Design review of an antibody Fv against a bacterial imine deaminase

The target is a bacterial reactive intermediate/imine deaminase: MHTKIHSDKAPAALGPYSQGISTTNRLYISGQLGVDAATGKMPDEFAEQAALVMRNIGFILAEAGFEFKDIVKTTIFLSSMENFGVINEIYGAYFTEHKPARSCFEVGRLPKDAKVEIEVIAEK

The starting Fv, with heavy chain (HC) and light chain (LC) each numbered sequentially: VH: EVQLVQSGAEVKKPGESLKISCKGSGYNFANSAIGWVRQMPGKGLEWMGDIYLPFNKITYSEKFKVQVTISADKSISTAYLQWSSLKASDTAMYYCARRFKDGGLFVTAAFDYWGQGTLVTVSS VL: DIVMTQTPLSLSVTPGQPASISCRSSQSLLFYEPITGVHWYLQKPGQSPQLLIYKVSNRFSGVPDRFSGSGSGTDFTLKISRVEAEDVGVYYCSQSLIFKSTFGQGTKVEIK

Predicted structure:
């Protein structure tokens, strides 16, 4: 059984994808951008975008009954590897005991010219 | 013992440049963060900006980001605050302070050790 | 920028009596708790500021246990269970979020 996951607190899916898809014990979260769902805006600064990415992931996790400790894999897309130290500070604050498997790399361009996008797989 | 020693008091005229220093000792300076805090005569504390040395990030308060430059020289364990053109309104005490890591992250850190302050007086 | 608002701005206390200082943020810090901190500092007359409480409720090393911090969301409090003469000075709250910080206006504490 596959269930669509949607949180009104996270940016709506504006394309051919869902915010998340859950199975019996897994959750797949589409790559999140640093968009504030309440205002529809994405701040210019990297650290602000990264914080909103993590917040949006949190809203989708909560909607599906998952927690950050359930995340087993993340992929971090950066517009510049110059932000590697900053993303580690912000992202790392959400993973104290359990750290997911991770890929992090620089990409040519992200949707909305974002500076960061993070996709997530969680499992219970 | 952790110490932050600042350069001595300065008396300047409007339009002159100035660079004040903060030398750290008793800890790994290159793996640290230093913030600058202004206190105008009879007024409260104002955060100006930080330098995060491990990942070369400088963050400014919006108020100060076009007024001052923050920098550091890791080889001599020294952070700097610099003006290209002083104004009379820059008359204040300037403190440097170290960000206290808790759990290995700077993003939530308080200021645990403070320098003695550098009094800057700008008058005609 | 997040504004931190302290009340009261001035406090006159009889020695041995409790004191309480409130700090309110202009927006809730709840959804950013892993990447935010609220801290308290004391600046004694003629001295540099010193850290008292970090991350809401943690006493810094060497700080007496008569100092305690609490709060969440928008409302944060510093309490001094029994004010002593050495506690005079200006108390500041601050927040740190996303590599930026702001200080409250300060609360001057005096002995009656």
């Amino acid at each position: 059984m596959h269930t669509k996951i949607h949180s009104d607190k996270a940016p709506a899916a504006l394309g051919p994808y869902s915010q998340g898809i859950s199975t019996t014990n897994r959750l797949y979260i589409s790559g999140q951008l640093g968009v504030d769902a309440a205002t529809g805006k994405m701040p210019d600064e990297f650290a602000e975008q990264a914080a909103l990415v993590m917040r949006n992931i949190g809203f989708i996790l909560a909607e599906a009954g998952f927690e950050f400790k359930d995340i087993v894999k993340t992929t971090i897309f950066l517009s510049s590897m110059e932000n590697f130290g900053v993303i580690n500070e912000i992202y790392g604050a959400y993973f104290t005991e359990h750290k997911p498997a991770r890929s992090c790399f620089e990409v040519g361009r992200l949707p909305k010219d974002a500076k960061v996008e993070i996709e997530v797989i969680a499992e219970k | 013992e952790v110490q932050l020693v600042q350069s001595g008091a300065e008396v300047k005229k409007p339009g002159e440049s100035l660079k004040i220093s903060c030398k750290g000792s008793g800890y790994n300076f290159a793996n640290s963060a230093i913030g600058w805090v202004r206190q105008m005569p009879g007024k409260g504390l104002e955060w100006m900006g930080d330098i995060y040395l491990p990942f070369n990030k400088i963050t400014y308060s919006e108020k100060f980001k076009v007024q001052v430059t923050i920098s550091a020289d890791k080889s001599i364990s020294t952070a700097y605050l610099q003006w290209s053109s002083l104004k009379a309104s820059d008359t204040a005490m300037y403190y440097c302070a170290r960000r206290f890591k808790d759990g290995g992250l700077f993003v939530t850190a308080a200021f645990d050790y403070w320098g003695q302050g550098t009094l800057v007086t700008v008058s005609s | 920028d997040i504004v931190m608002t302290q009340t009261p701005l001035s406090l006159s206390v009889t020695p041995g009596q409790p004191a309480s200082i409130s700090c309110r943020s202009s927006q809730s810090l709840l959804f950013y708790e892993p990447i935010t901190g609220v801290h308290w500092y004391l600046q004694k007359p003629g001295q540099s500021p010193q850290l008292l409480i970090y991350k809401v409720s943690n006493r810094f090393s060497g700080v007496p246990d008569r100092f305690s911090g609490s709060g969440s969301g928008t409302d944060f409090t510093l309490k001094i269970s029994r004010v002593e003469a050495e506690d005079v000075g200006v108390y500041y709250c601050s927040q740190s979020l996303i590599f930026k910080s702001t200080f409250g206006q300060g609360t001057k504490v005096e002995i009656k």

All structures and binding changes described here are computational predictions, not experimental observations.

The first design swaps a CDR-L3 residue, LC F99I, and ranks far lower than the starting Fv, its parent. LC F99 rests against target A47, V86, E89 and I90, whereas the isoleucine version cannot be placed reliably on the target. Hydrophobicity alone seems insufficient, perhaps because a short, branched side chain cannot span the patch as a flat ring does.

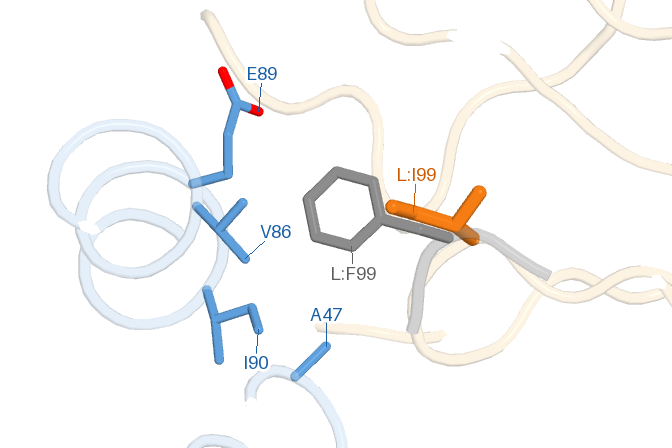
LC F99I is shown with the old side chain in gray, the new one in orange, and target A47, V86, E89 and I90 in blue. In every panel, a dashed line is a polar contact in that particular model; the description keeps to bonds found in a majority of the models.

LC F99R, at the same position, also underperforms badly in silico. No dependable binding geometry emerges. Arginine has ample reach, but it probably brings a charge too far into a largely nonpolar patch, even with target E89 nearby.

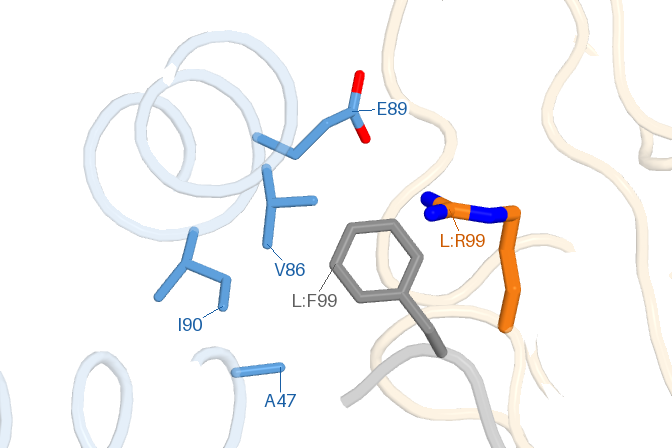
LC F99R is overlaid on the parent's pose beside target A47, V86, E89 and I90.

Combining HC L105H with LC Y32W, P34M and I98M gives a much poorer predicted binder. In the parent, HC L105 touches target E89 and A93, while LC Y32 lies against target A51 and R55 and hydrogen-bonds to the latter. LC P34 covers target A93 and Y94, and LC I98 meets target A47, E48 and A51. With three loops altered and no settled pose, no single swap can be blamed.

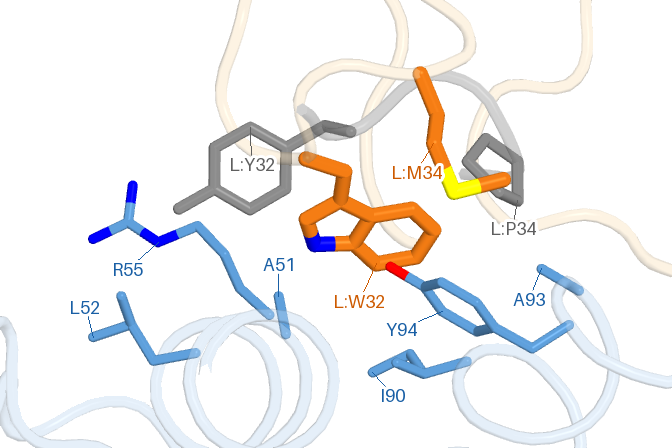
LC Y32W and P34M appear with target A51, L52, R55, I90, A93 and Y94.

HC L105I, in CDR-H3, leaves the ranking essentially unchanged. Isoleucine keeps leucine's contact with target A93 but gives up E89, which suggests that packing on E89 from this position matters little. The starting Fv remains the parent.

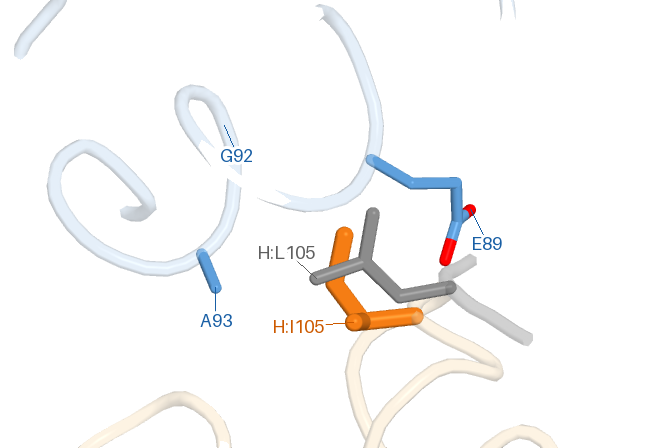
HC L105I is shown next to target E89, G92 and A93.

The next design joins HC F106L and T108G with LC Y32S and V38L, and it outperforms the parent in silico. HC L106 loses the ring's packing against target E89 but retains the backbone hydrogen bond, which needs no aromatic side chain. LC S32 gives up tyrosine's contacts with target A51 and R55, including the hydrogen bond, while LC I98 newly reaches target I90. HC 108 and LC 38 have no lasting target contact before or after. The loops may settle more comfortably, but the gain belongs to the set, and all four swaps enter the new parent.

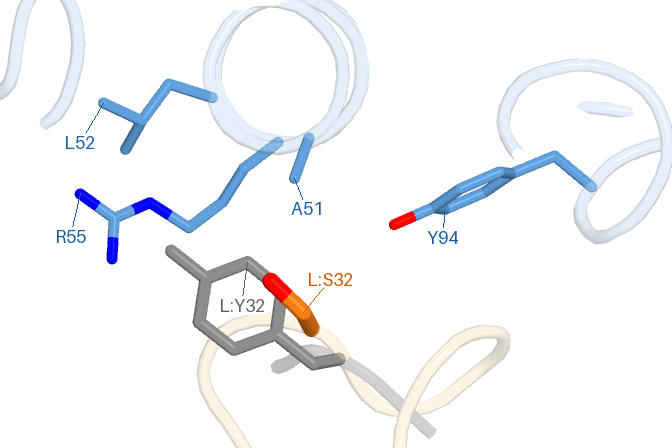
LC Y32S is shown with target A51, L52, R55 and Y94.

LC I98F, in CDR-L3, ranks lower than this parent. The ring still meets target A47, E48 and A51 but misses I90. Nearby, LC I35 loses target A51 and LC F99 loses target I90, so the added bulk plausibly displaces neighbors from their own contacts. The swap is dropped.

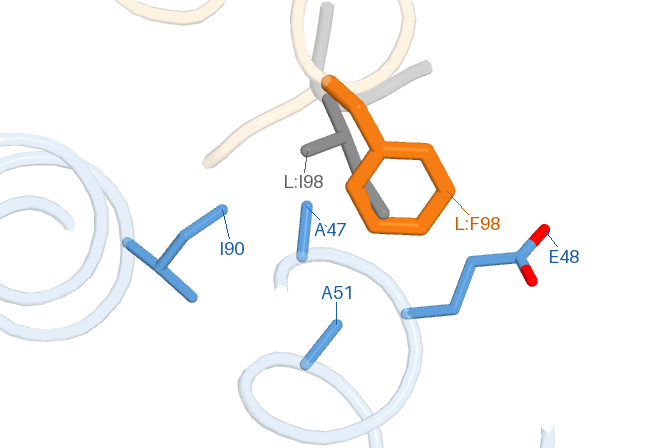
LC I98F appears beside target A47, E48, A51 and I90.

A design carrying HC L105H and LC S32A, P34I and I98V is a poorer predicted binder. HC H105 keeps only target A93, LC I34 only target Y94, and LC V98 only target I90, although LC A32 gains target A51 and a backbone hydrogen bond to Y94. The Fv moves, bringing HC Y52 onto target G85 and E89 with a hydrogen bond to the glutamate. Meanwhile HC F55 leaves target V86 and E89, and HC V107 loses its backbone bond to E89. The new contacts apparently do not repay those losses, and the parent stays.

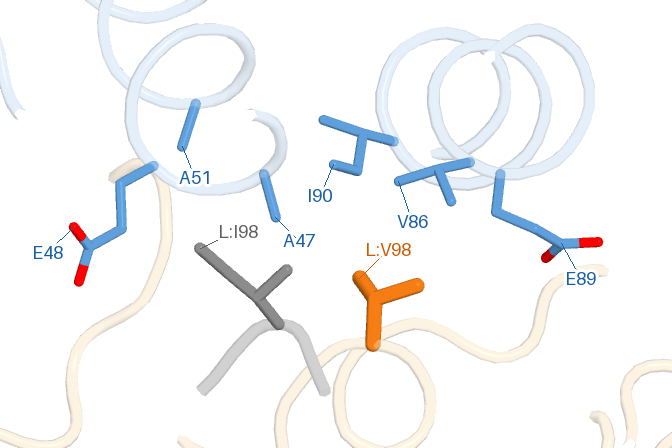
LC I98V is drawn with target A47, E48, A51, V86, E89 and I90.

On its own, LC P34I in CDR-L1 ranks far below the parent. Proline touches target A93 and Y94, but isoleucine reaches only A93. The effect spreads along the loop, as LC F31 loses target R55 and LC I35 loses target A51 and I90. Proline's restricted backbone may hold CDR-L1 in the shape these contacts need.

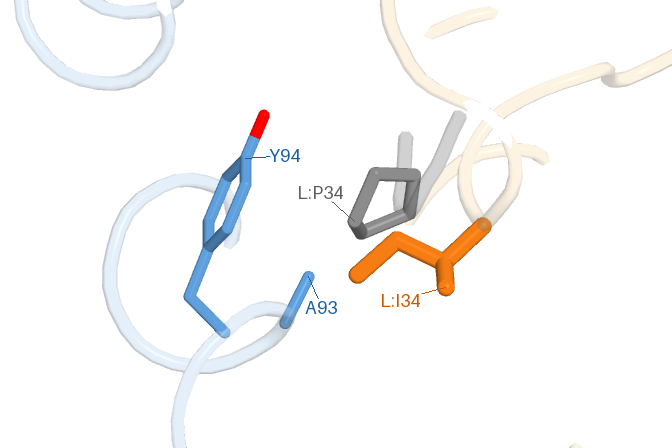
LC P34I is shown against target A93 and Y94.

LC F99Y underperforms the parent in silico. Tyrosine keeps target A47 and V86 but loses E89 and I90. The only addition is a hydroxyl, which needs both room and a polar partner and probably keeps the ring from seating fully.

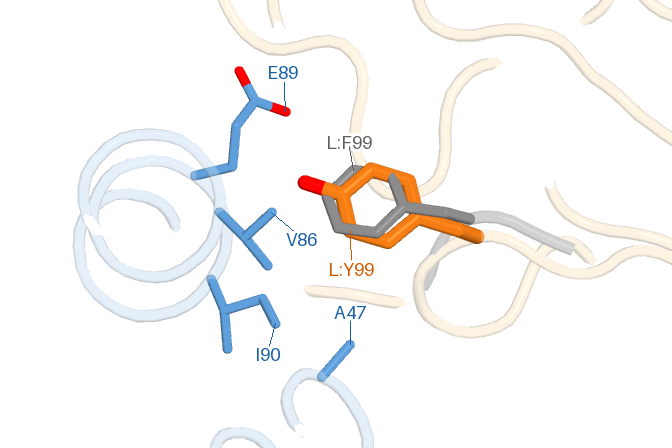
LC F99Y appears among target A47, V86, E89 and I90.

With HC V107Y, in CDR-H3, the design is a far poorer predicted binder. Tyrosine preserves valine's backbone hydrogen bond and packing with target E89 and adds target I90. However, the Fv changes position, LC I35 loses target A51 and I90, and LC I98 also loses I90. The large ring seems to compete for surface that the light chain already covers, and valine is retained.

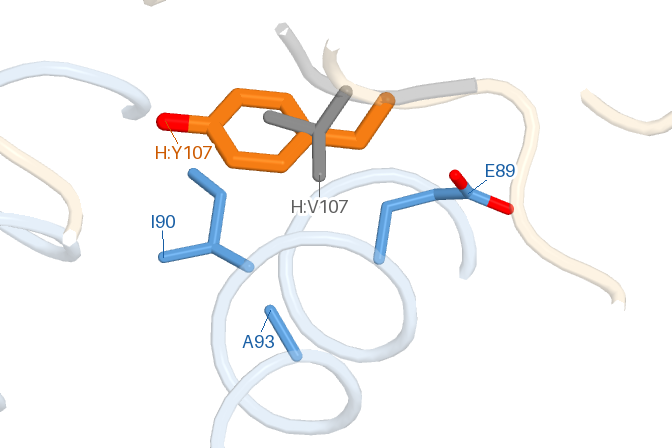
HC V107Y is shown with target E89, I90 and A93.

HC K57Y, in CDR-H2, ranks higher and becomes the parent. Both residues lie against target V86, so the contacts alone do not explain the gain. An aromatic face may simply suit that nonpolar side chain better than a flexible, charged lysine does.

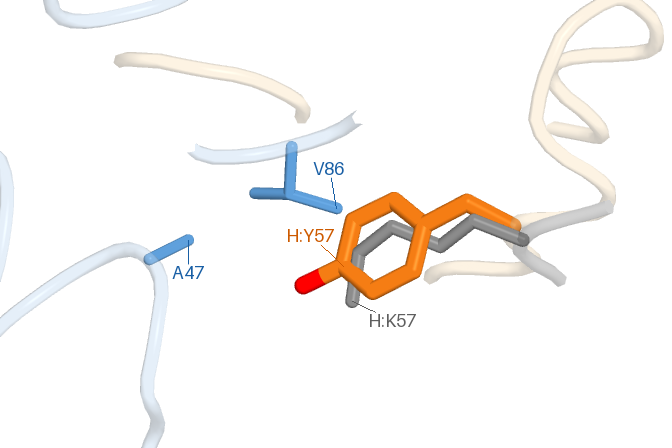
HC K57Y is drawn beside target A47 and V86.

LC F99W falls far below the new parent in the ranking. Tryptophan holds target V86 and E89 but loses A47 and I90. CDR-L1 rearranges, with LC F31 taking target A93 and Y94 from LC P34, and LC I35 leaving target A51. A new hydrogen bond from HC Y57 to the backbone of target A47 does not rescue the design. The indole is probably too large for a site where phenylalanine has outranked every replacement.

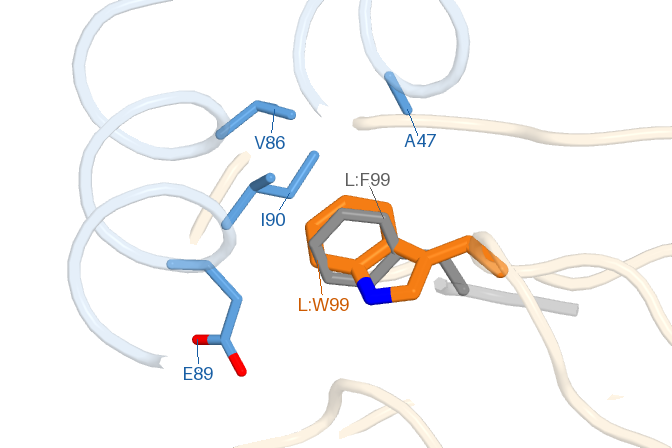
LC F99W is shown with target A47, V86, E89 and I90.

LC I98G yields a better predicted binder and is carried forward. Isoleucine touches target A47, E48, A51 and I90, whereas glycine makes no persistent contact. Elsewhere, HC Y57 gains a hydrogen bond to target E45. Removing the side chain may relieve crowding or let CDR-L3 bend more favorably. That reading agrees with the poorer result for bulky phenylalanine here, while valine, tried only alongside other swaps, cannot be judged separately.

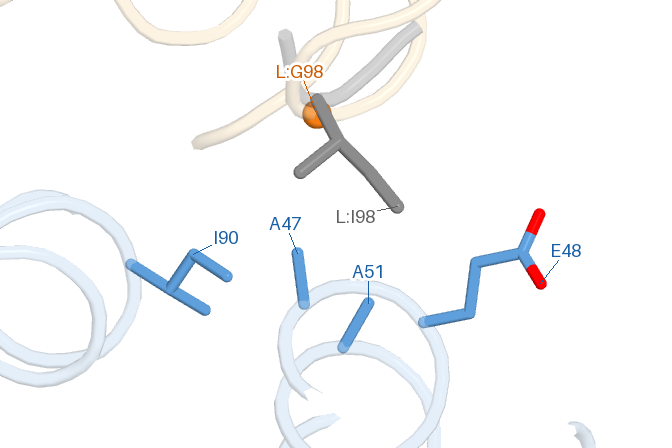
LC I98G appears with target A47, E48, A51 and I90.

LC F31M, in CDR-L1, ranks lower than the glycine-bearing parent. There, LC F31 spreads over target R55, G58, F59 and A62 and makes a backbone hydrogen bond to target Y94. Methionine sustains none of this. The bond from HC Y57 to target E45 and the salt bridge from LC K100 to target E48 also disappear. A rigid ring likely fits the helix surface around the small G58 and A62 better than a flexible chain, and phenylalanine stays.

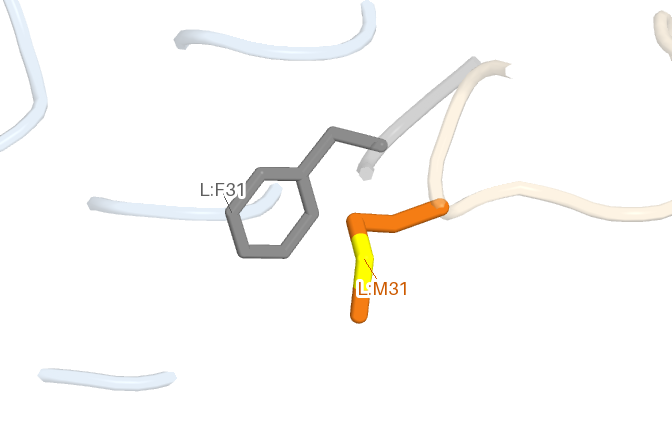
LC F31M is shown with the parent overlaid on the new pose and no target residue near enough to draw.

Together, HC T59H, L106Y and V107K and LC K100Y underperform by a wide margin in silico. In the parent, HC T59 only grazes target E45, HC L106 and V107 form backbone bonds to target E89, and LC K100 pairs with target E45 and E48. The variant has no trustworthy pose. Removing the light-chain charge and crowding E89 are both plausible causes, but this design cannot separate them.

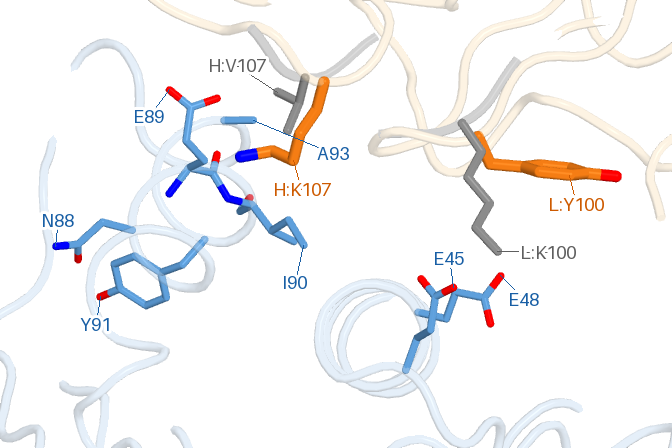
LC K100Y and HC V107K are overlaid on the parent's pose with target E45, E48, N88, E89, I90, Y91 and A93.

The single CDR-L3 swap LC K100Q makes a much poorer predicted binder. Lysine's salt bridges to target E45 and E48 vanish, glutamine finds no stable contact, and HC Y57 loses its bond to E45. Since glutamine is polar but neutral, this acidic patch appears to need a positive charge.

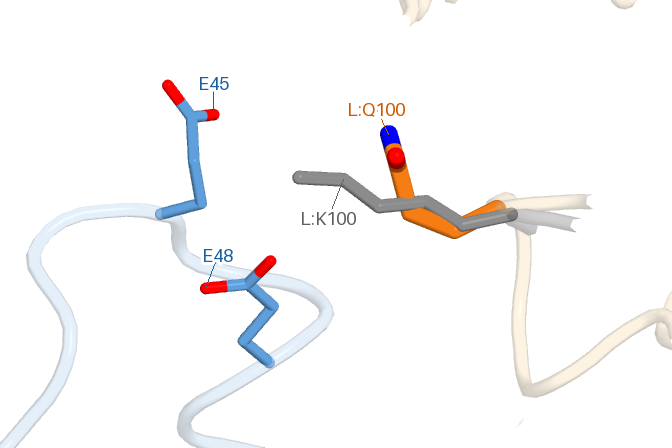
LC K100Q is shown beside target E45 and E48.

HC L106H with LC S28E, S32L and I35M ranks far lower, leaving the parent in place. Before the swaps, HC L106 makes its backbone bond to target E89 and LC I35 sits on target A51 and I90. LC S32 just brushes target R55 and Y94, and LC S28 has no regular contact. Afterward the placement is too uncertain to assign contacts. Larger side chains may crowd CDR-L1, though none of these swaps is tested alone.

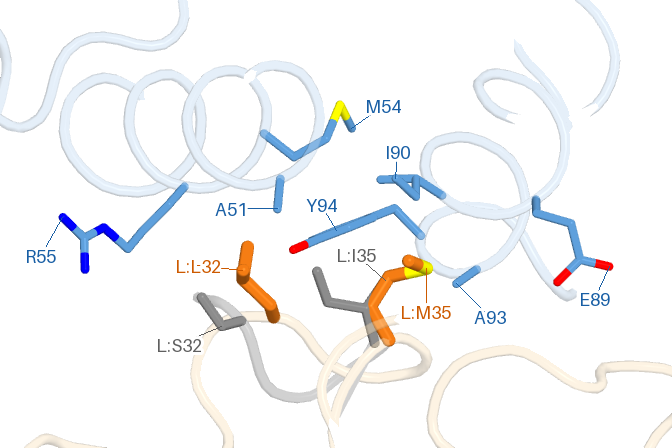
LC I35M and S32L are overlaid on the parent's pose with target A51, M54, R55, E89, I90, A93 and Y94.

The best design carries HC K57Y, F106L and T108G with LC Y32S, V38L and I98G. It ranks far above the starting Fv, and its interface is predicted with confidence.

Its sequence is: VH: EVQLVQSGAEVKKPGESLKISCKGSGYNFANSAIGWVRQMPGKGLEWMGDIYLPFNYITYSEKFKVQVTISADKSISTAYLQWSSLKASDTAMYYCARRFKDGGLLVGAAFDYWGQGTLVTVSS VL: DIVMTQTPLSLSVTPGQPASISCRSSQSLLFSEPITGLHWYLQKPGQSPQLLIYKVSNRFSGVPDRFSGSGSGTDFTLKISRVEAEDVGVYYCSQSLGFKSTFGQGTKVEIK

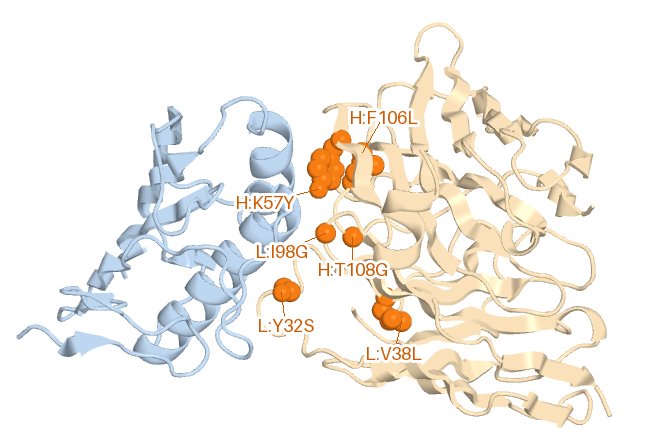
The whole final complex is shown with the target in pale blue, the binder in pale orange, and side chains that differ from the start as orange spheres.

For this target, the predictions favor closely fitted nonpolar side chains on the helices, supported by specific polar contacts. They prefer phenylalanine at LC 99 against target A47, V86, E89 and I90, and at LC 31 against target R55, G58, F59 and A62. Proline is preferred at LC 34, over target A93 and Y94. The acidic pair of target E45 and E48 is best served by lysine at LC 100, while tyrosine at HC 57 bonds to E45 and covers target A47 and V86.

Target E89 takes backbone hydrogen bonds from HC 106 and 107, which are leucine and valine in the best design, and HC 105 accepts leucine or isoleucine beside target A93. HC F55 on target G85, V86 and E89, LC I35 on target A51 and I90, and LC L30 on target F59 complete the modelled interface, though no single swap tests their preferences.

The predictions favor glycine at LC 98 and, as part of a group of swaps, serine at LC 32. They disfavor aromatic bulk at LC 98 or HC 107, a neutral residue at LC 100, and aliphatic, charged, hydroxylated or larger replacements for LC F99. An added contact is best avoided when it costs the neighboring loops theirs.